The target was a Streptomyces protein containing a DUF3558 domain. Its binding site combined a stretch of exposed β-strands with neighboring helices and loops, and the starting design was a 68-residue helical minibinder. All structures and binding changes described here were computed, and none was confirmed by measurement.

Target sequence: MIVRTNRLGAALIALSFAATCAGCSGSDRGYSVPTSVCGFPAPKSAVGPLLPNGDKVREVPGGSDSGGTSRGCDVLVDQKRAFSVTVSKVKKFYDPMSELESFKFTDRAEMTRLGFEGAGAVGDKSSMVSAKCGVDGAPYVNVDVTVNRDVDSDTSKRRKDLERFTREYTTGVLKNLGCA

Starting binder: MKEELKKMSILELLEVMHDLKDELENFGLTNDVFFPIMQMYREIDEPEMKEILIEFIEELAEIVEEEQ

Predicted complex (target, then binder):
């Protein structure tokens, strides 16, 4: 009779272990990695490395022109800019390695193996590609990316992550626009 | 500042702008301030672009000073 009461107490104690799971408190990333940026698809594996730990990711307009040829977007984590993109339909080829474009970079290097017809450059915190795409009367599409150094202080890794994002994002942009 | 900027080429002005942009990023300011100029620097005749760049650089310098 006394033993029956003790067995009920032991069973309740065993159930309480599940309620104290530490996995319910604290996640370094409290948000889902976006699968689109600035209205274009982007692989999670390319976007994630450009995002810091935090609780909330949000995309905000980073500017647009009245002609609808250019659009910029900022991706924020906890109200701090992680990275920005600009997608522009342009009438000319703008060489990312030209003297005119050099101001946009630190330690500028040519991107190779783009996976599309065009040219690209990457620096410590920025990239640019100019891709052949005849849509809406514009023969080229430019994709410009900047990333906040605070996302990743390892410059070598940040450059690789930026290259990967720029290559894969631009591929998605060209597919979305129907480029041939 | 303005008199010194007027002596610069477009390429030199773009580099000054970029240095200020890098400082603003250290303060966590958004990129939308740069969007208009980043759409224009390739398409505008040099004299007009220099005036636009100089005025923009002066505005950026004021922002940098206020954040310090």

The binder's second helix lay against target F103 and reached toward R81 and K125. Its third helix crossed the strands around target G62 and S70, and the following loop met Y94 and E101. Each candidate was compared with the parent, the best design up to that point.

The first candidate was K21→Y, in the second helix, where the lysine only grazed target T146. Predicted affinity was much lower. The tyrosine made no more of T146, while binder M38 lost touch with target F103 and K104, so the ring may have disturbed the fit nearby.

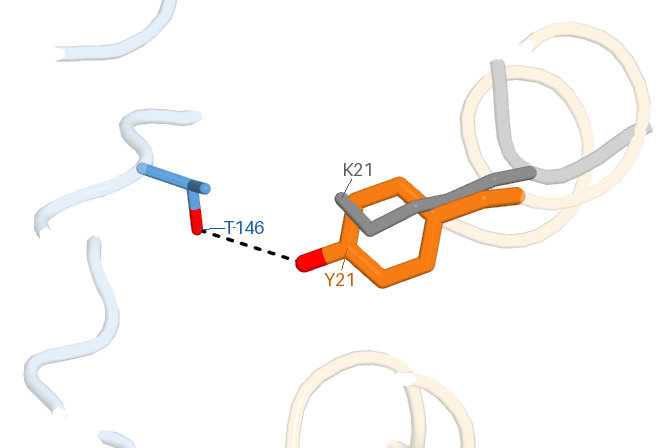
K21→Y beside target T146, with the old side chain gray, the new one orange and target residues blue. Each close-up shows one of several predicted models, with close polar atoms joined by dashes; the text goes by what most predictions agree on, which may be fewer bonds.

R42→K changed a loop arginine that rested on target Y94 and formed a salt bridge with E101, close to K104. The calculation strongly disfavored it. No reliable pose emerged, so lysine's contacts could not be read. Arginine's flat guanidinium group probably served the ring and the carboxylate in a way that charge alone could not.

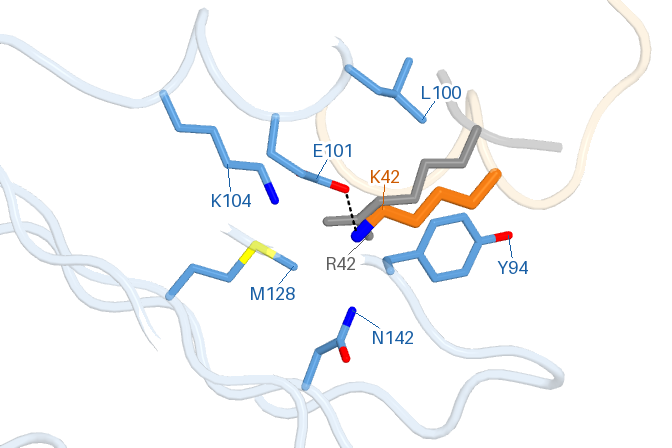
R42→K among target Y94, L100, E101 and K104.

L14→M altered a second-helix leucine lying against target F103. The swap was predicted to be deleterious. Methionine still reached the ring, but binder M17 lost it and H18 lost its hydrogen bond to the F103 backbone. Leucine's shape may have seated these neighbors better.

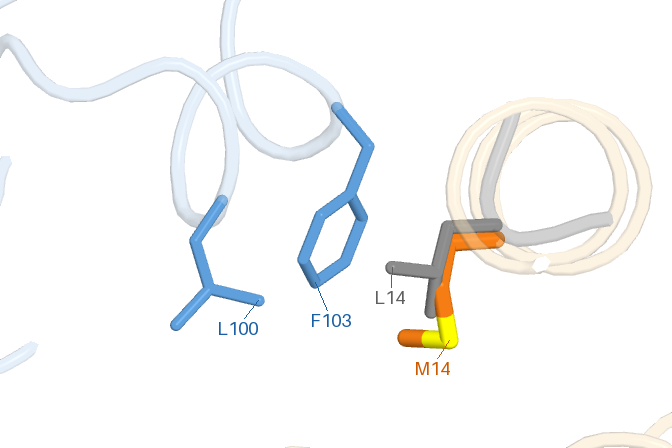
L14→M near target L100 and F103.

Next door, E15→K reversed the charge of another residue touching target F103. Predicted affinity was higher, and this became the parent. The lysine only brushed F103 and nothing was gained elsewhere, so the contacts did not explain the improvement.

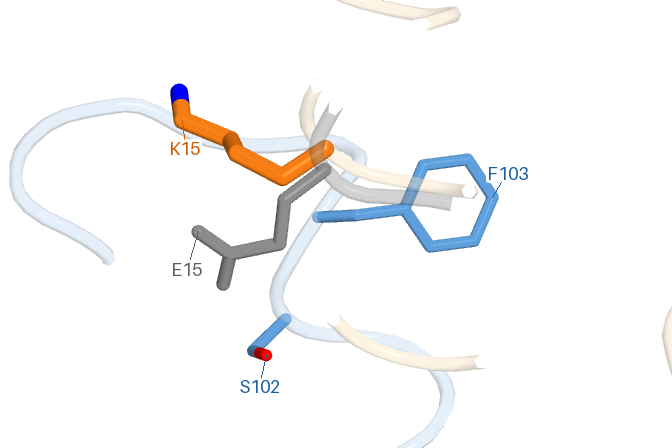
E15→K near target S102 and F103.

K15→R, Q39→A and R42→N came together. K15 had skimmed target F103, Q39 in the third helix had hydrogen-bonded to S70, and R42 had engaged Y94, L100 and E101. The set was heavily disfavored by the calculation. The binder shifted, with R15 grazing target S102 and F103, A39 holding no contact and N42 hardly reaching Y94. Losing the S70 and E101 interactions was a plausible cause, though the swaps could not be separated.

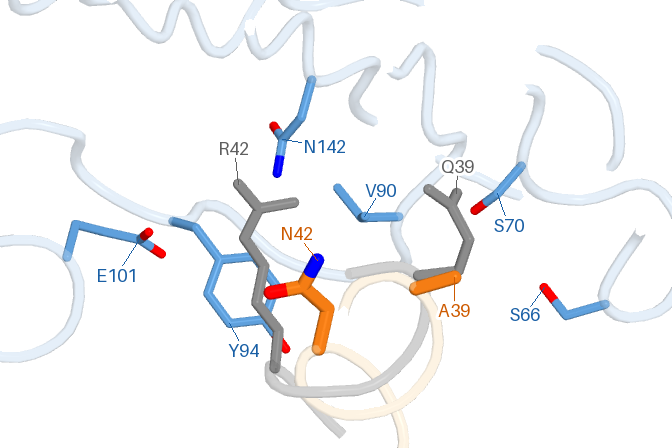
R42→N and Q39→A near target S70, Y94 and E101, with the old binder laid onto the new pose.

H18→W replaced a second-helix histidine that lay against target F103 and K104 and hydrogen-bonded to the F103 backbone. It was predicted to be beneficial and joined K15 in the parent. Tryptophan kept both packing partners, reached target T146 and bonded to the K104 backbone instead. The indole likely helped by offering more surface while retaining an NH donor.

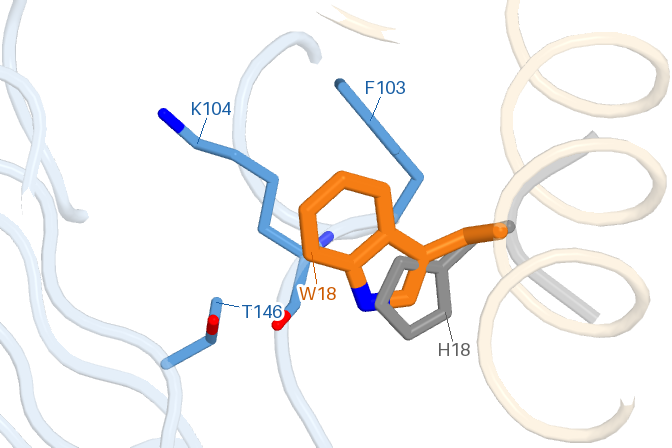
H18→W against target F103, K104 and T146.

M38→K put a charge in the third helix, where methionine touched target F103. Predicted affinity fell sharply. The lysine hydrogen-bonded to target T86 instead, the pose moved, and binder Q39 let go of S70. A polar bond seemed a poor exchange for nonpolar packing on the ring.

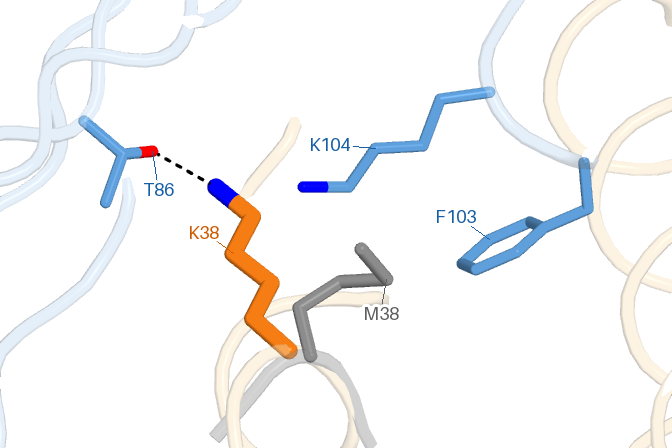
M38→K near target T86, F103 and K104.

Another candidate combined L29→Y, N31→Q and M38→K. Loop residue L29 had no lasting contact, N31 in the third helix touched target S84 and bonded through its backbone to D74, and M38 met F103. The calculation disfavored the combination. Y29 found no partner, Q31 added hydrogen bonds along the target strands, and K38 again took T86. Given its effect alone, the lysine was the likeliest liability.

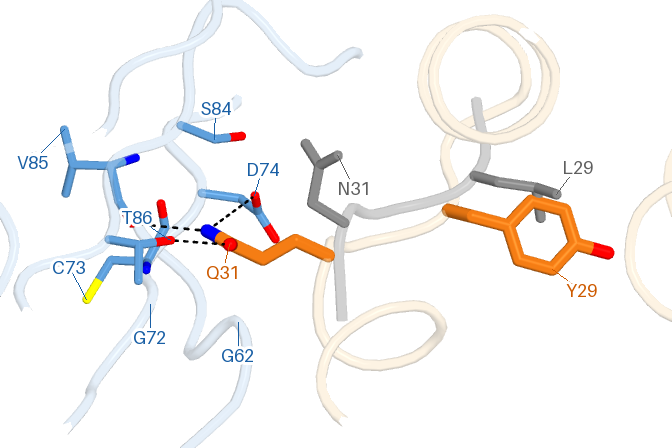
N31→Q and L29→Y, with target G62, C73, D74, V85 and T86.

N31→Q was then tried alone, again replacing the asparagine beside target S84 and D74. It was predicted to be neutral, and N31 stayed. Glutamine bonded to target D74, T86 and the backbones of C73 and V85, but binder E25 lost its salt bridge to K125. That loss, or the cost of stripping water from polar groups, may have cancelled the gain.

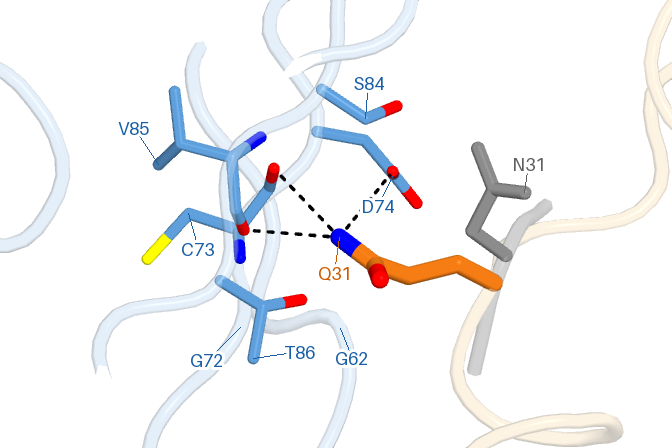
N31→Q among target G62, C73, D74, V85 and T86.

E25→H removed a second-helix glutamate that formed salt bridges with target R81 and K125 and touched N148. Predicted affinity hardly moved, so the parent stood. Histidine lay against R81 and N148 and hydrogen-bonded to the latter, apparently an adequate substitute for the ion pairs.

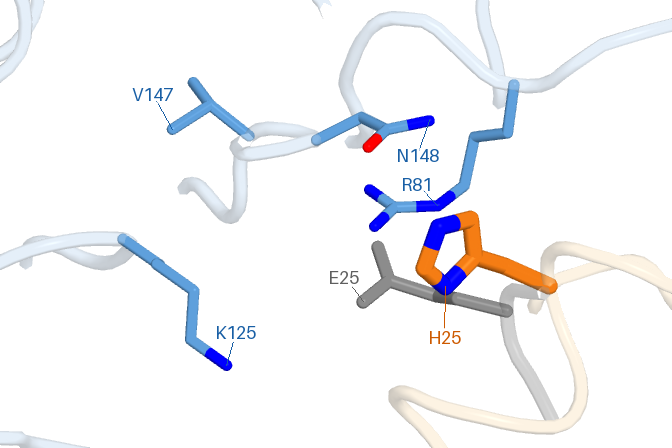
E25→H near target R81, K125 and N148.

E43→N, I63→W and E66→L were made together. Loop residue E43 had paired with target K92 and hydrogen-bonded to Y94, while I63 and E66, in the fourth helix, had no steady hold on the target. The calculation favored the set, and all three passed into the parent. None of the new side chains made a persistent contact, but binder M17 packed against target F103 and N26 bonded to N148 and D150. The benefit may have been indirect and could not be assigned to any one swap.

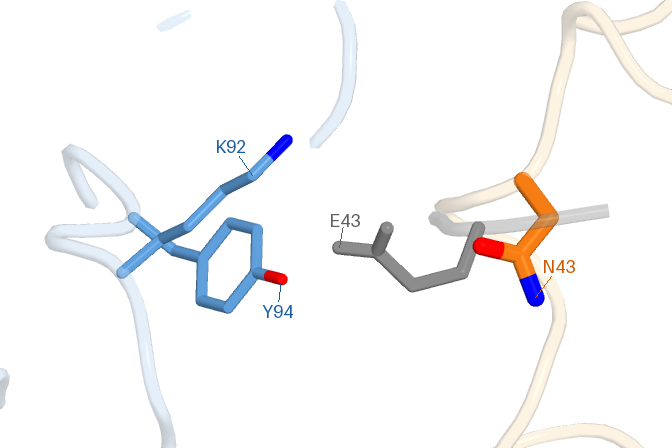
E43→N beside target K92 and Y94.

Q39→Y exchanged the glutamine bonded to target S70 for an aromatic residue. This was predicted to be strongly deleterious. Tyrosine found no stable partner, and although binder F34 gained contacts, K15 lost target F103. As with the earlier alanine, the S70 bond was gone, suggesting that it helped position the third helix.

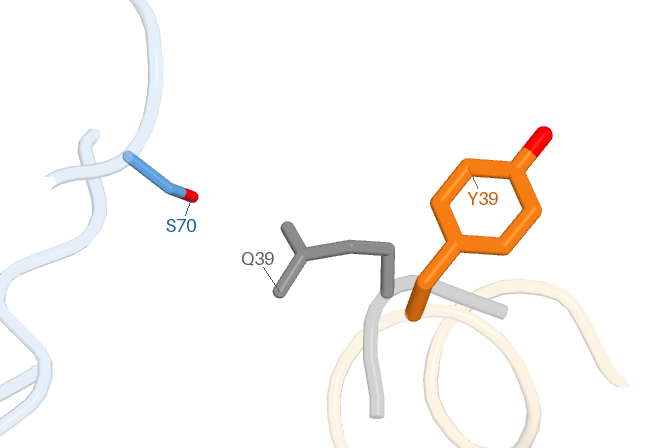
Q39→Y near target S70.

D32→E lengthened a third-helix residue that touched target G62 and shared a backbone-to-backbone hydrogen bond with it. The calculation showed no real preference, and D32 remained. Glutamate preserved both interactions, as one would expect of a contact made largely by the main chain.

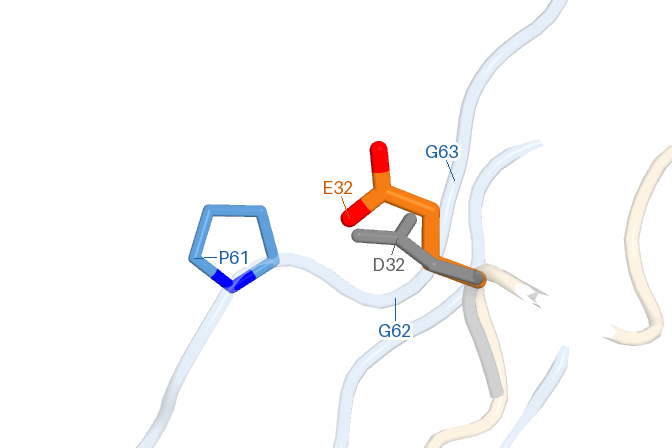
D32→E beside target P61, G62 and G63.

L14→V, L29→A and M38→W changed two residues resting on target F103, L14 and M38, and a loop leucine that just reached R81. Predicted affinity was far lower. V14 kept F103, A29 made no contact, and W38 moved onto target T86, K104 and D144, while binder W18 lost its bond to the K104 backbone. Like lysine before it, W38 abandoned F103, a possible cause that this candidate did not isolate.

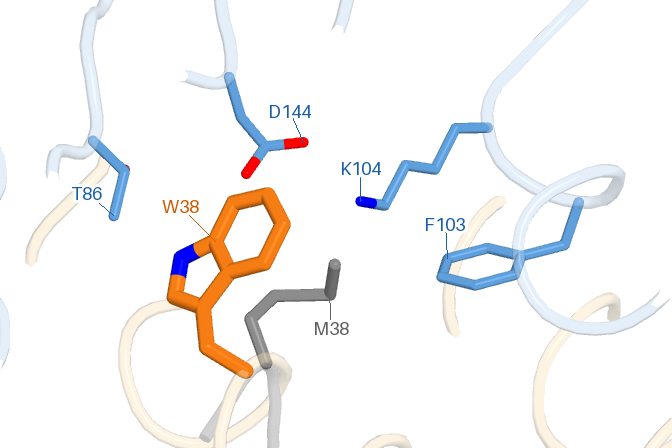
M38→W among target T86, F103, K104 and D144.

K15→E restored the original glutamate where lysine now lay against target F103. The reversal was predicted to be neutral, and K15 was kept. Glutamate touched the same ring. The earlier advantage of lysine therefore seemed to depend on the rest of the design, with no firm charge preference here.

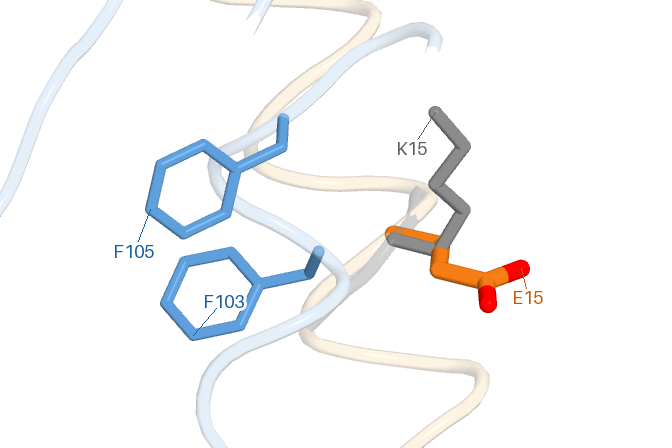
K15→E near target F103 and F105.

W18→F replaced the indole that covered target F103 and K104 and bonded to the K104 backbone. It was strongly disfavored by the calculation. Phenylalanine touched both residues but had no donor for the backbone, and binder M17 lost F103. An aromatic ring alone appeared insufficient.

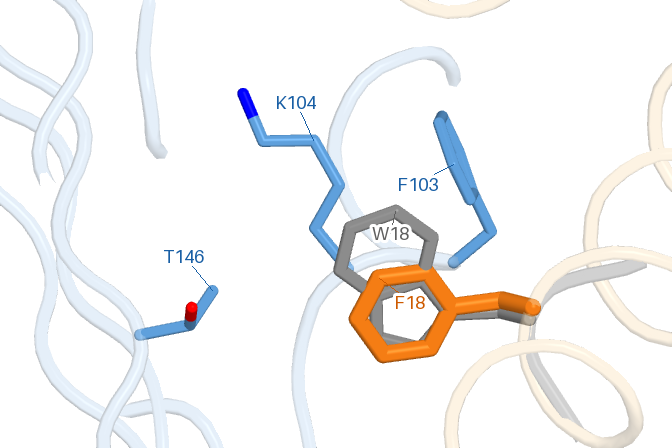
W18→F with target F103, K104 and T146.

W18→Q put an amide in place of that same tryptophan on target F103 and K104. Predicted affinity was lower, though the drop was smaller than with phenylalanine. Glutamine touched only F103 and formed no backbone bond. With the histidine and phenylalanine results, this suggested that the position needed both a broad ring and a well-placed donor.

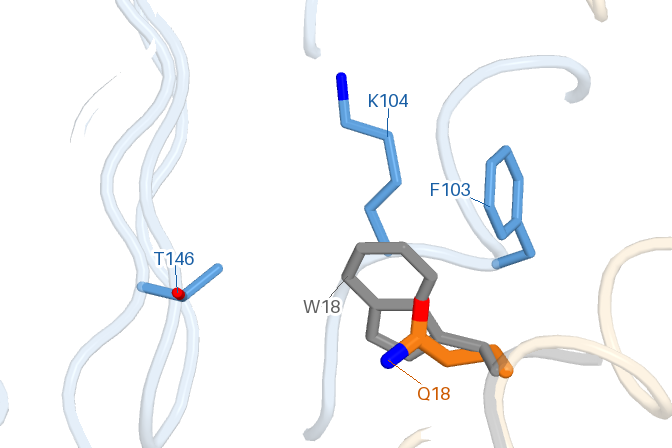
W18→Q with target F103, K104 and T146.

The best design carried E15→K, H18→W, E43→N, I63→W and E66→L. Its predicted affinity was far higher than that of the starting binder, and its interface was modelled with confidence.

Final binder: MKEELKKMSILELLKVMWDLKDELENFGLTNDVFFPIMQMYRNIDEPEMKEILIEFIEELAEWVELEQ

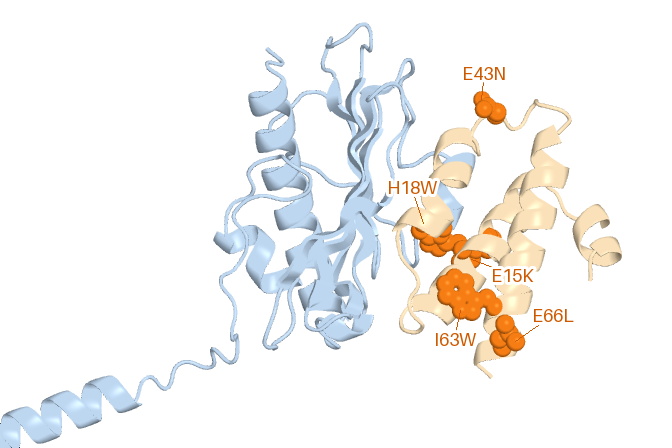
The final complex, with the target pale blue, the binder pale orange and side chains that differ from the start shown as orange spheres.

The predictions favored a binder that surrounded target F103 with nonpolar surface, supplied by L14, M17, W18, M38 and Y41, with L11 on nearby L100. Position 18 did best with tryptophan, which could both pack and donate a hydrogen bond to the target backbone. Leucine was preferred at 14 and methionine at 38. The favored polar anchors were glutamine at 39, reaching target S70, and arginine at 42, spanning Y94 and E101. Binder F35 lay across target G63, S64, S70 and R71, but was never varied.

Positions 15, 25, 31 and 32 tolerated the polar alternatives tried singly, and extra hydrogen bonds did not by themselves raise predicted affinity. N43, W63 and L66 were supported only as a group. The calculations argued against tyrosine at 21 or 39, lysine at 38 or 42, methionine at 14, and phenylalanine or glutamine at 18.